Engineer: The target is ribosome-binding factor A from Eubacteriales: MAFERNTRLSEEVRKVLSNIVQNELKDPRIPPLTSITHVDVTKDLRYAKVYVSVFADNESKKSCIEGLKSASGFLRKELGNRIKIRYTPELIFELDESIEYSMKINDILREINKNE

The starting binder is an antibody Fv: VH: EVQLVESGGGLVQPGGSLRLSCAASGFTVSDSDINWVRQAPGKGLEWVGEIQNYGDFSTTHYAESVKGRFTISRDDSKNSLYLQMNSLKTEDTAVYYCARYGFPDPYGRNPELNEAPWGQGTTVTVSS VL: DIVMTQTPLSLSVTPGQPASISCKSSQSVENFPGINYLNWVLQKPGQSPQRLIYEASNRDSGVPDRFSGSGSGTDFTLKISRVEAEDVGVYYCMQIGDGTTFGQGTKLEIK

Folding the sequences together gives this model.
Amino acid sequence: MAFERNTRLSEEVRKVLSNIVQNELKDPRIPPLTSITHVDVTKDLRYAKVYVSVFADNESKKSCIEGLKSASGFLRKELGNRIKIRYTPELIFELDESIEYSMKINDILREINKNE
Amino acid sequence: EVQLVESGGGLVQPGGSLRLSCAASGFTVSDSDINWVRQAPGKGLEWVGEIQNYGDFSTTHYAESVKGRFTISRDDSKNSLYLQMNSLKTEDTAVYYCARYGFPDPYGRNPELNEAPWGQGTTVTVSS
Amino acid sequence: DIVMTQTPLSLSVTPGQPASISCKSSQSVENFPGINYLNWVLQKPGQSPQRLIYEASNRDSGVPDRFSGSGSGTDFTLKISRVEAEDVGVYYCMQIGDGTTFGQGTKLEIK
């Protein structure tokens, strides 16, 4: 569960990581439609759960997460250089499937609504 | 040794203002989460608010009972925090503590990070 | 806001006997990767509060091993295996994950 009072730091971390992923990572496992949708930083700064949306097939999603995990040391180092905080969190990446689930529900509703 | 010392308590009339200080030693306030907690006579502990400091980046949060009346600020040159209390009410009468909650360093390099000092408290009395 | 409920509010204990204090939160105080943002503090008569237990189960430095904390999520317990005279005071559980909320306190007395 994400605690609401830590949202400002979490948003700053999201912005920095998004910039690095989009502009500085060259790993081919990370598709161009990869985005960081939100970040939950623990109050003590030990961990940041990073939610990643990937609009691709399941193999590409798995490969993207593997690419991000392999780059986590670089991402954490760059995060520490850009946000001057007392402890740079360890990054933990998870797929954010909420957007894709919403698209699947909308597709099902459109099929139902095709009726004359 | 990490320490916190409150000061600035006193007697004030309802509607008045008072500024409490919380001076830190053994650590820097700019890298710490500091909380104000109060205790009315004969009652339990009640959270007042916090300032979460991340170097130059900080955020504040307040208990609903004090929002709009109390403000937490920080003075890095004195390694101190302030609680500005305005529009005081008799129910604000309490001993006021500042406290750092601490967190463990996962690598054990800085054990002081997990020290959790509370100050001795400063008494605020709001009465006619 | 997260509400913390302690039971009992008062304990009267013969020296050498165990004591147990329950603390329940209205919402989980656990965040990934399994960190419970729950502390126990003791306020001895005439003193400031002092931390006993952090992250639900870790004793602070200098706290005797007769004190133990357990639980996760919403249900937490502080146990004292053998109460001593120096243990008198008011025990509070407190969540520190989303602001701070204290339980009502449990007053421990020697009978």

Which site are we looking at?

Analyst: It includes the target's N-terminal loop, helical residues R8, L9 and E12, the strands and loop from D40 to K49, the loop around R86 and Y87, and I92. Antibody residues carry VH or VL and are numbered sequentially along each chain; unprefixed residues are the target's. Every structure and binding effect here comes from computation, not experiment.

Engineer: What does VH D33R + VH Y54H + VL G99K do?

Analyst: Predicted affinity falls, so the starting design remains the baseline. Neither antibody can be placed reliably on the target, so contacts offer no explanation.

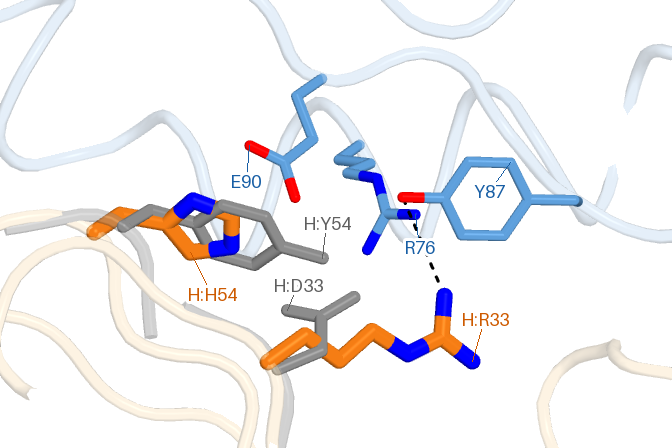
VH Y54H and VH D33R near target R76, Y87 and E90, with the old binder overlaid on the new pose, old side chains gray, new ones orange and target residues blue. Dashes in these pictures mark polar contacts in a single prediction; only those that persist from model to model count as bonds in the text.

Engineer: And VL F32G, in CDR-L1?

Analyst: It underperforms in silico. Glycine removes an aromatic ring and loosens the backbone, but the pose is still too uncertain to say which matters.

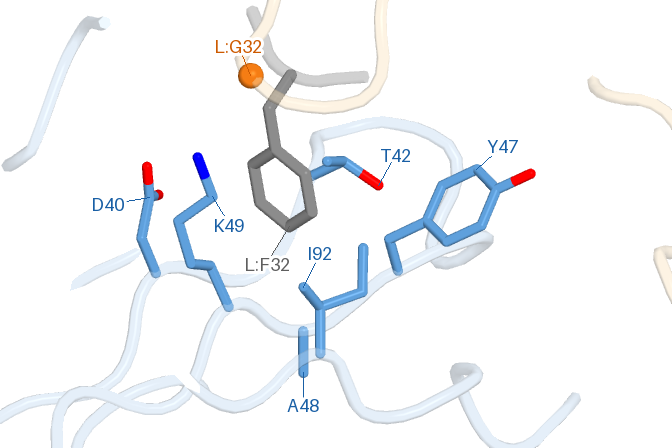
VL F32G beside target D40, T42, Y47, A48, K49 and I92.

Engineer: How about VH Y54L + VL N31L + VL I96D?

Analyst: The predicted effect is negative. CDR-H2, CDR-L1 and CDR-L3 change together, again without a dependable pose, so no single mutation takes the blame.

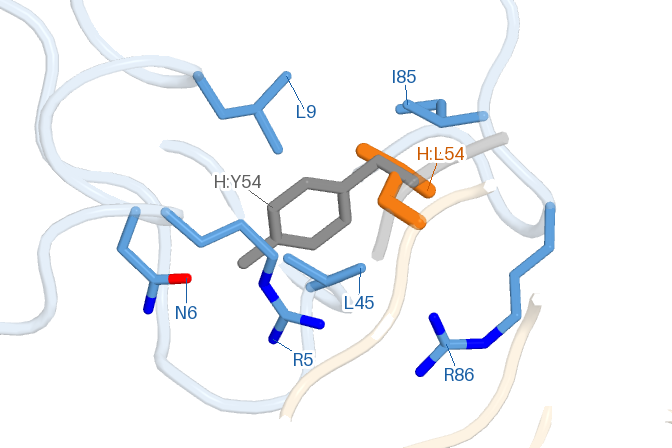
VH Y54L among target R5, N6, L9, L45, I85 and R86.

Engineer: What happens with VL P33A?

Analyst: Predicted affinity rises sharply, and this mutant becomes the baseline. The complex now has a credible pose, with the alanine resting against target Y47. Proline restricts the backbone, so replacing it may let CDR-L1 settle while a small methyl group meets the ring.

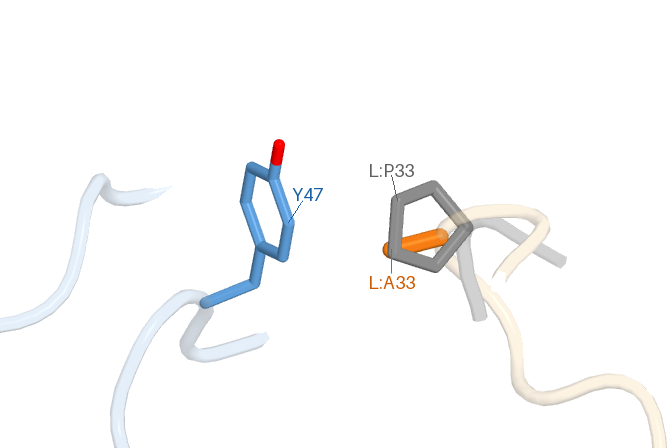
VL P33A beside target Y47.

Engineer: On that baseline, what about VH D33S + VH F103L + VH Y107D?

Analyst: It outperforms in silico, and all three carry forward. In CDR-H1, VH D33 grazes K43, whereas serine makes no lasting contact. In CDR-H3, leucine keeps the phenylalanine's packing against K43 and D44, and aspartate lies against Y87 as the tyrosine does. Smaller side chains may fit more easily, and an acid may suit this arginine-rich region, but the individual contributions cannot be separated.

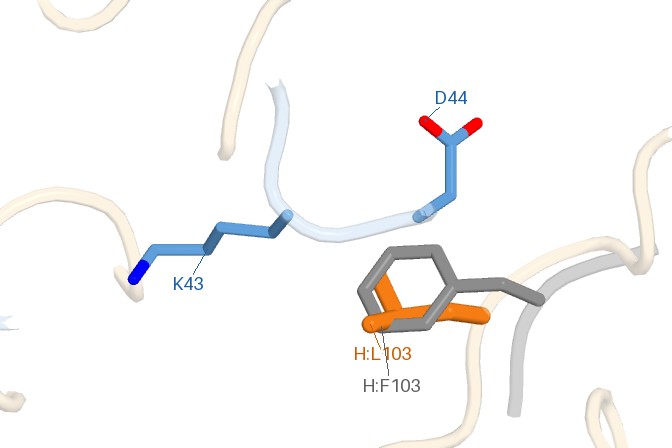
VH F103L beside target K43 and D44.

Engineer: What does VH L113Y do in CDR-H3?

Analyst: Predicted affinity is essentially unchanged, so leucine stays. Both side chains lie against R86, suggesting that the ring adds little there. Elsewhere, VH Y54 loses its packing with L45.

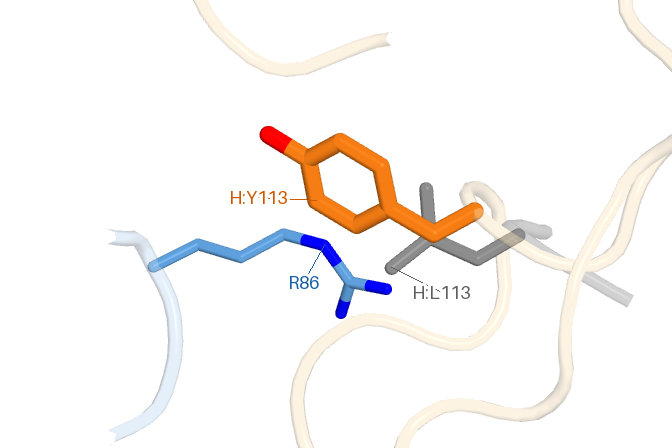
VH L113Y beside target R86.

Engineer: And VH L103N?

Analyst: The predicted effect is strongly negative. Leucine sits against K43 and D44, while asparagine holds no stable contact, and VH D107 also leaves Y87. New contacts, including a salt bridge from VH E50 to K43, do not compensate. The position probably needs nonpolar surface to cover the carbon portions of those charged target residues.

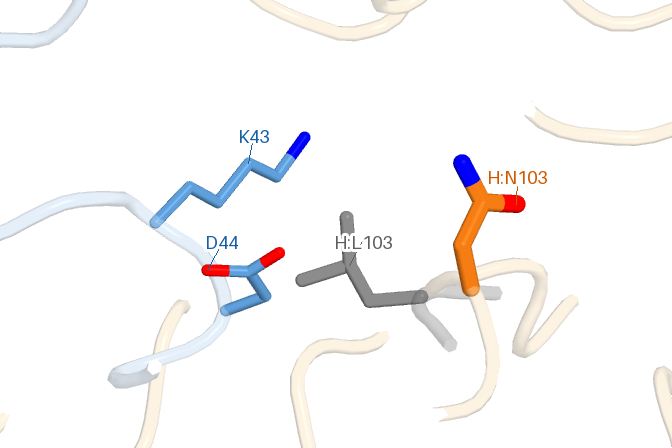
VH L103N beside target K43 and D44.

Engineer: How does VH E50K + VH Y54W + VH L113R fare?

Analyst: Predicted affinity falls steeply, and the pose becomes unreliable. In the baseline, VH E50 forms a salt bridge with R5, VH Y54 nestles against L9, L45 and I85, and VH L113 meets R86. Placing positive charges near arginines could cause repulsion, and tryptophan could crowd its patch, though neither cause is isolated.

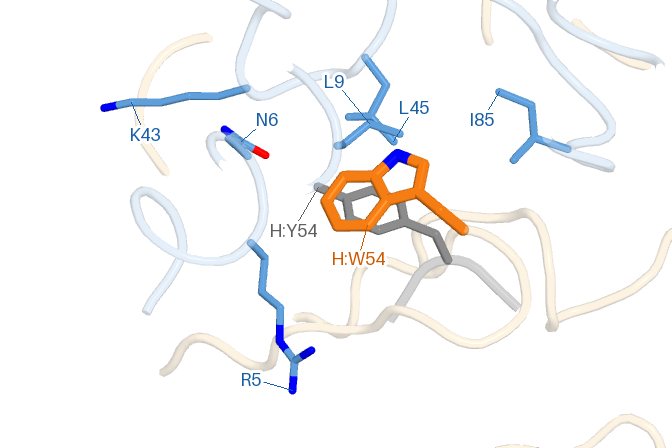
VH Y54W among target R5, N6, L9, K43, L45 and I85.

Engineer: What about VL G99T, in CDR-L3?

Analyst: It underperforms badly in silico. Either residue only brushes R5, but the antibody shifts. VH L103, VH P106 and VH D107 lose their packing with K43, R46 and Y87 respectively, despite gains such as the VH E50 bridge to K43. Glycine may permit a loop shape that branched threonine cannot adopt.

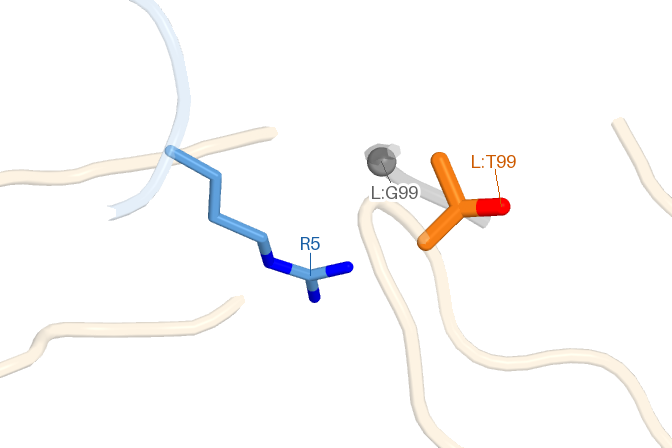
VL G99T beside target R5.

Engineer: And the combination VH Q52F + VL I96T + VL G99T?

Analyst: Predicted affinity falls far below the baseline, with no trustworthy pose. The original residues make only glancing contacts: VH Q52 with R5 and K43, VL I96 with K43, and VL G99 with R5. VL G99T alone could account for the loss, so this says little about the other two.

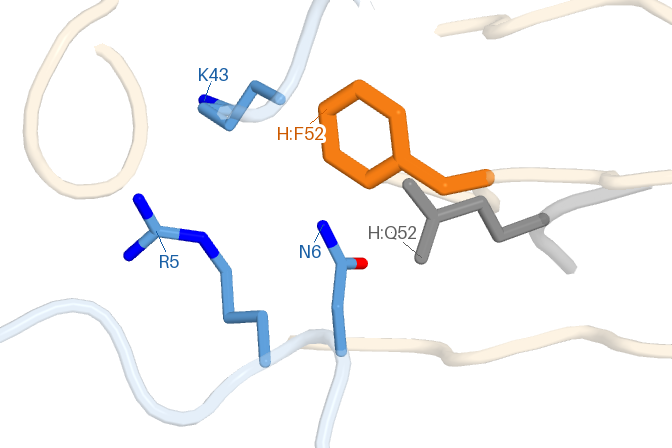
VH Q52F near target R5, N6 and K43.

Engineer: What comes of VL Y37E, in CDR-L1?

Analyst: The predicted effect is negative. Tyrosine presses against F3 and K43 and hydrogen-bonds to the K43 backbone, while glutamate merely skims K43 and D44. Salt bridges form elsewhere, including VH E50 to K43, but VH Y54, VH L103 and VH P106 each lose packing. A charge complementary to K43 seems a poor substitute for the ring and hydroxyl.

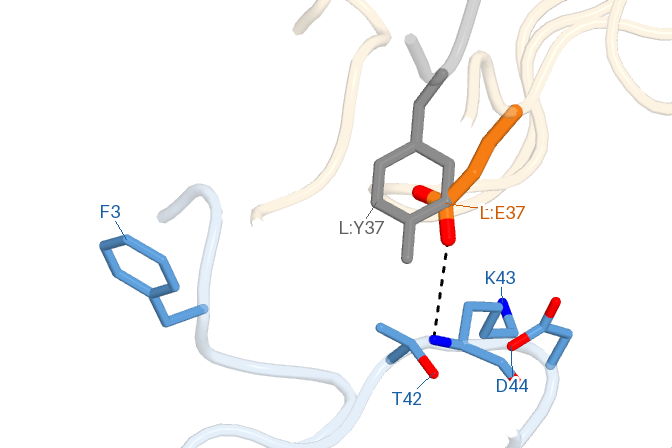
VL Y37E near target F3, T42, K43 and D44.

Engineer: And VH E115M, in CDR-H3?

Analyst: Predicted affinity rises, making this the new baseline. Neither residue steadily touches the target, and VH F57 loses its packing with L9, so contacts do not explain the gain. An indirect effect on loop shape or charge is possible.

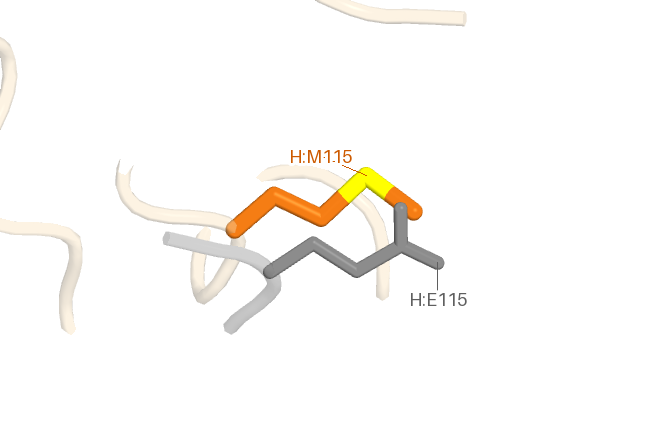
VH E115M, with no target residue close enough to draw.

Engineer: What does VH D31G do in CDR-H1?

Analyst: It underperforms in silico. The aspartate's faint contact with R86 gives way to a hydrogen bond from the glycine backbone, and CDR-H2 gains contacts with I85, L9 and R8. Those additions leave the loss unexplained, although glycine's flexibility or the missing negative charge might contribute.

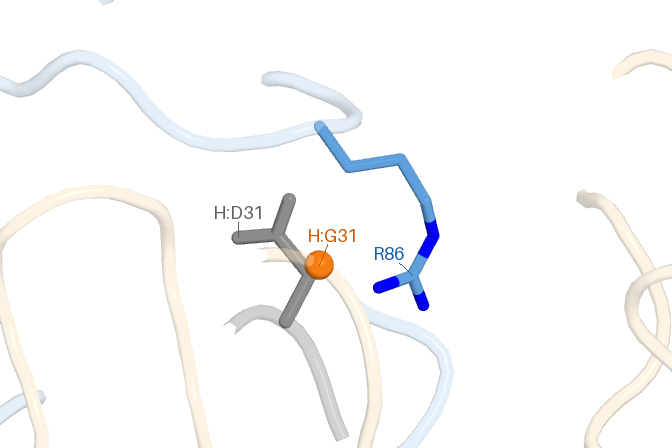
VH D31G beside target R86.

Engineer: How about VL T100S, in CDR-L3?

Analyst: The predicted effect is about neutral, and threonine stays. Neither side chain engages the target consistently, and a new hydrogen bond from the VH S58 backbone to R8 brings no evident benefit.

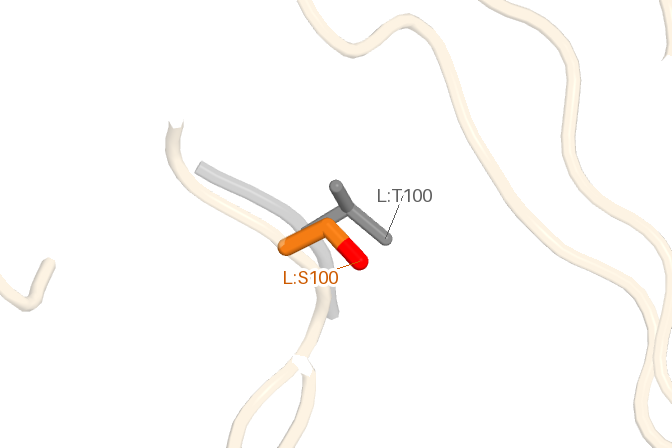
VL T100S, with no target residue within drawing range.

Engineer: And VH P106I, in CDR-H3?

Analyst: Predicted affinity falls. Isoleucine keeps the proline's contacts with R46 and Y87 and adds D44, so lost packing is not the explanation. This proline may hold the loop in a useful shape.

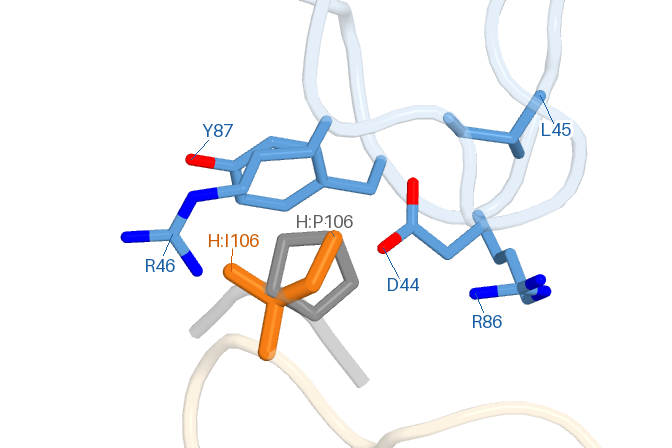
VH P106I among target D44, L45, R46, R86 and Y87.

Engineer: What about VH S58E, in CDR-H2?

Analyst: It performs about the same in silico, so the baseline stands. Like serine, glutamate only grazes R8, forming no salt bridge. VH Y54 gains a hydrogen bond to the K43 backbone and VH F57 regains L9, without a clear advantage.

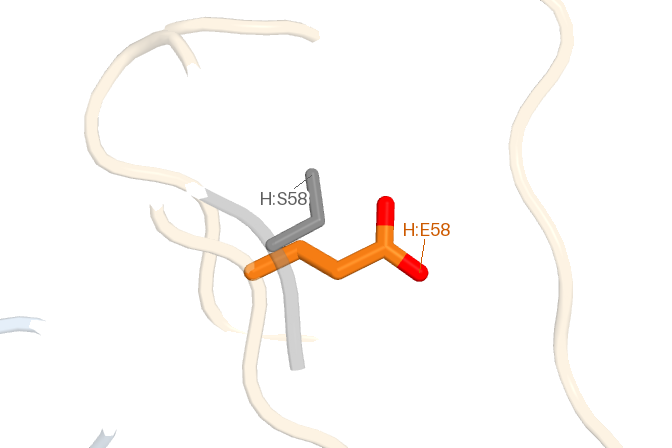
VH S58E, with no target residue near enough to show.

Engineer: Which design is best overall?

Analyst: The one carrying VL P33A + VH D33S + VH F103L + VH Y107D + VH E115M. It far outperforms the start in silico, and its interface is modelled with moderate confidence. Its sequence is: VH: EVQLVESGGGLVQPGGSLRLSCAASGFTVSDSSINWVRQAPGKGLEWVGEIQNYGDFSTTHYAESVKGRFTISRDDSKNSLYLQMNSLKTEDTAVYYCARYGLPDPDGRNPELNMAPWGQGTTVTVSS VL: DIVMTQTPLSLSVTPGQPASISCKSSQSVENFAGINYLNWVLQKPGQSPQRLIYEASNRDSGVPDRFSGSGSGTDFTLKISRVEAEDVGVYYCMQIGDGTTFGQGTKLEIK

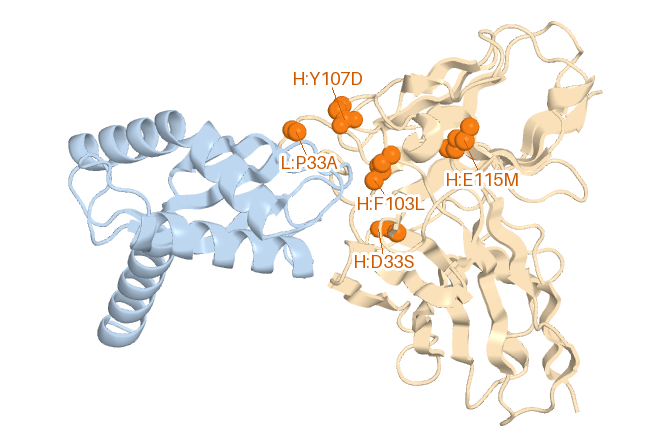
The whole final complex, with the target pale blue, the binder pale orange and side chains that differ from the start as orange spheres.

Engineer: So what does this target want from a binder?

Analyst: In CDR-L1, the predictions favor alanine over proline at VL 33, against Y47, with aromatics nearby. VL F32 covers D40, T42 and Y47 through K49, while VL Y37 meets F3 and K43 and hydrogen-bonds to E4 and the K43 backbone.

In CDR-H3, they favor a nonpolar residue at VH 103 against K43 and D44, and proline at VH 106 against R46 and Y87, with VH D107 also meeting Y87. R86 takes a salt bridge from VH D105 and accepts leucine or tyrosine at VH 113. CDR-H2 supplies more aromatic packing, with VH Y54 against L9 and L45 and VH F57 against R8 and E12, though no mutant isolates either.

The predictions disfavor asparagine at VH 103, glutamate at VL 37, threonine at VL 99, and glycine at VL 32 or VH 31. Less certainly, they argue against positive charges facing R5 and R86. Extra contacts alone are a poor guide: several mutants gain a salt bridge while losing packing, and their predicted affinity falls.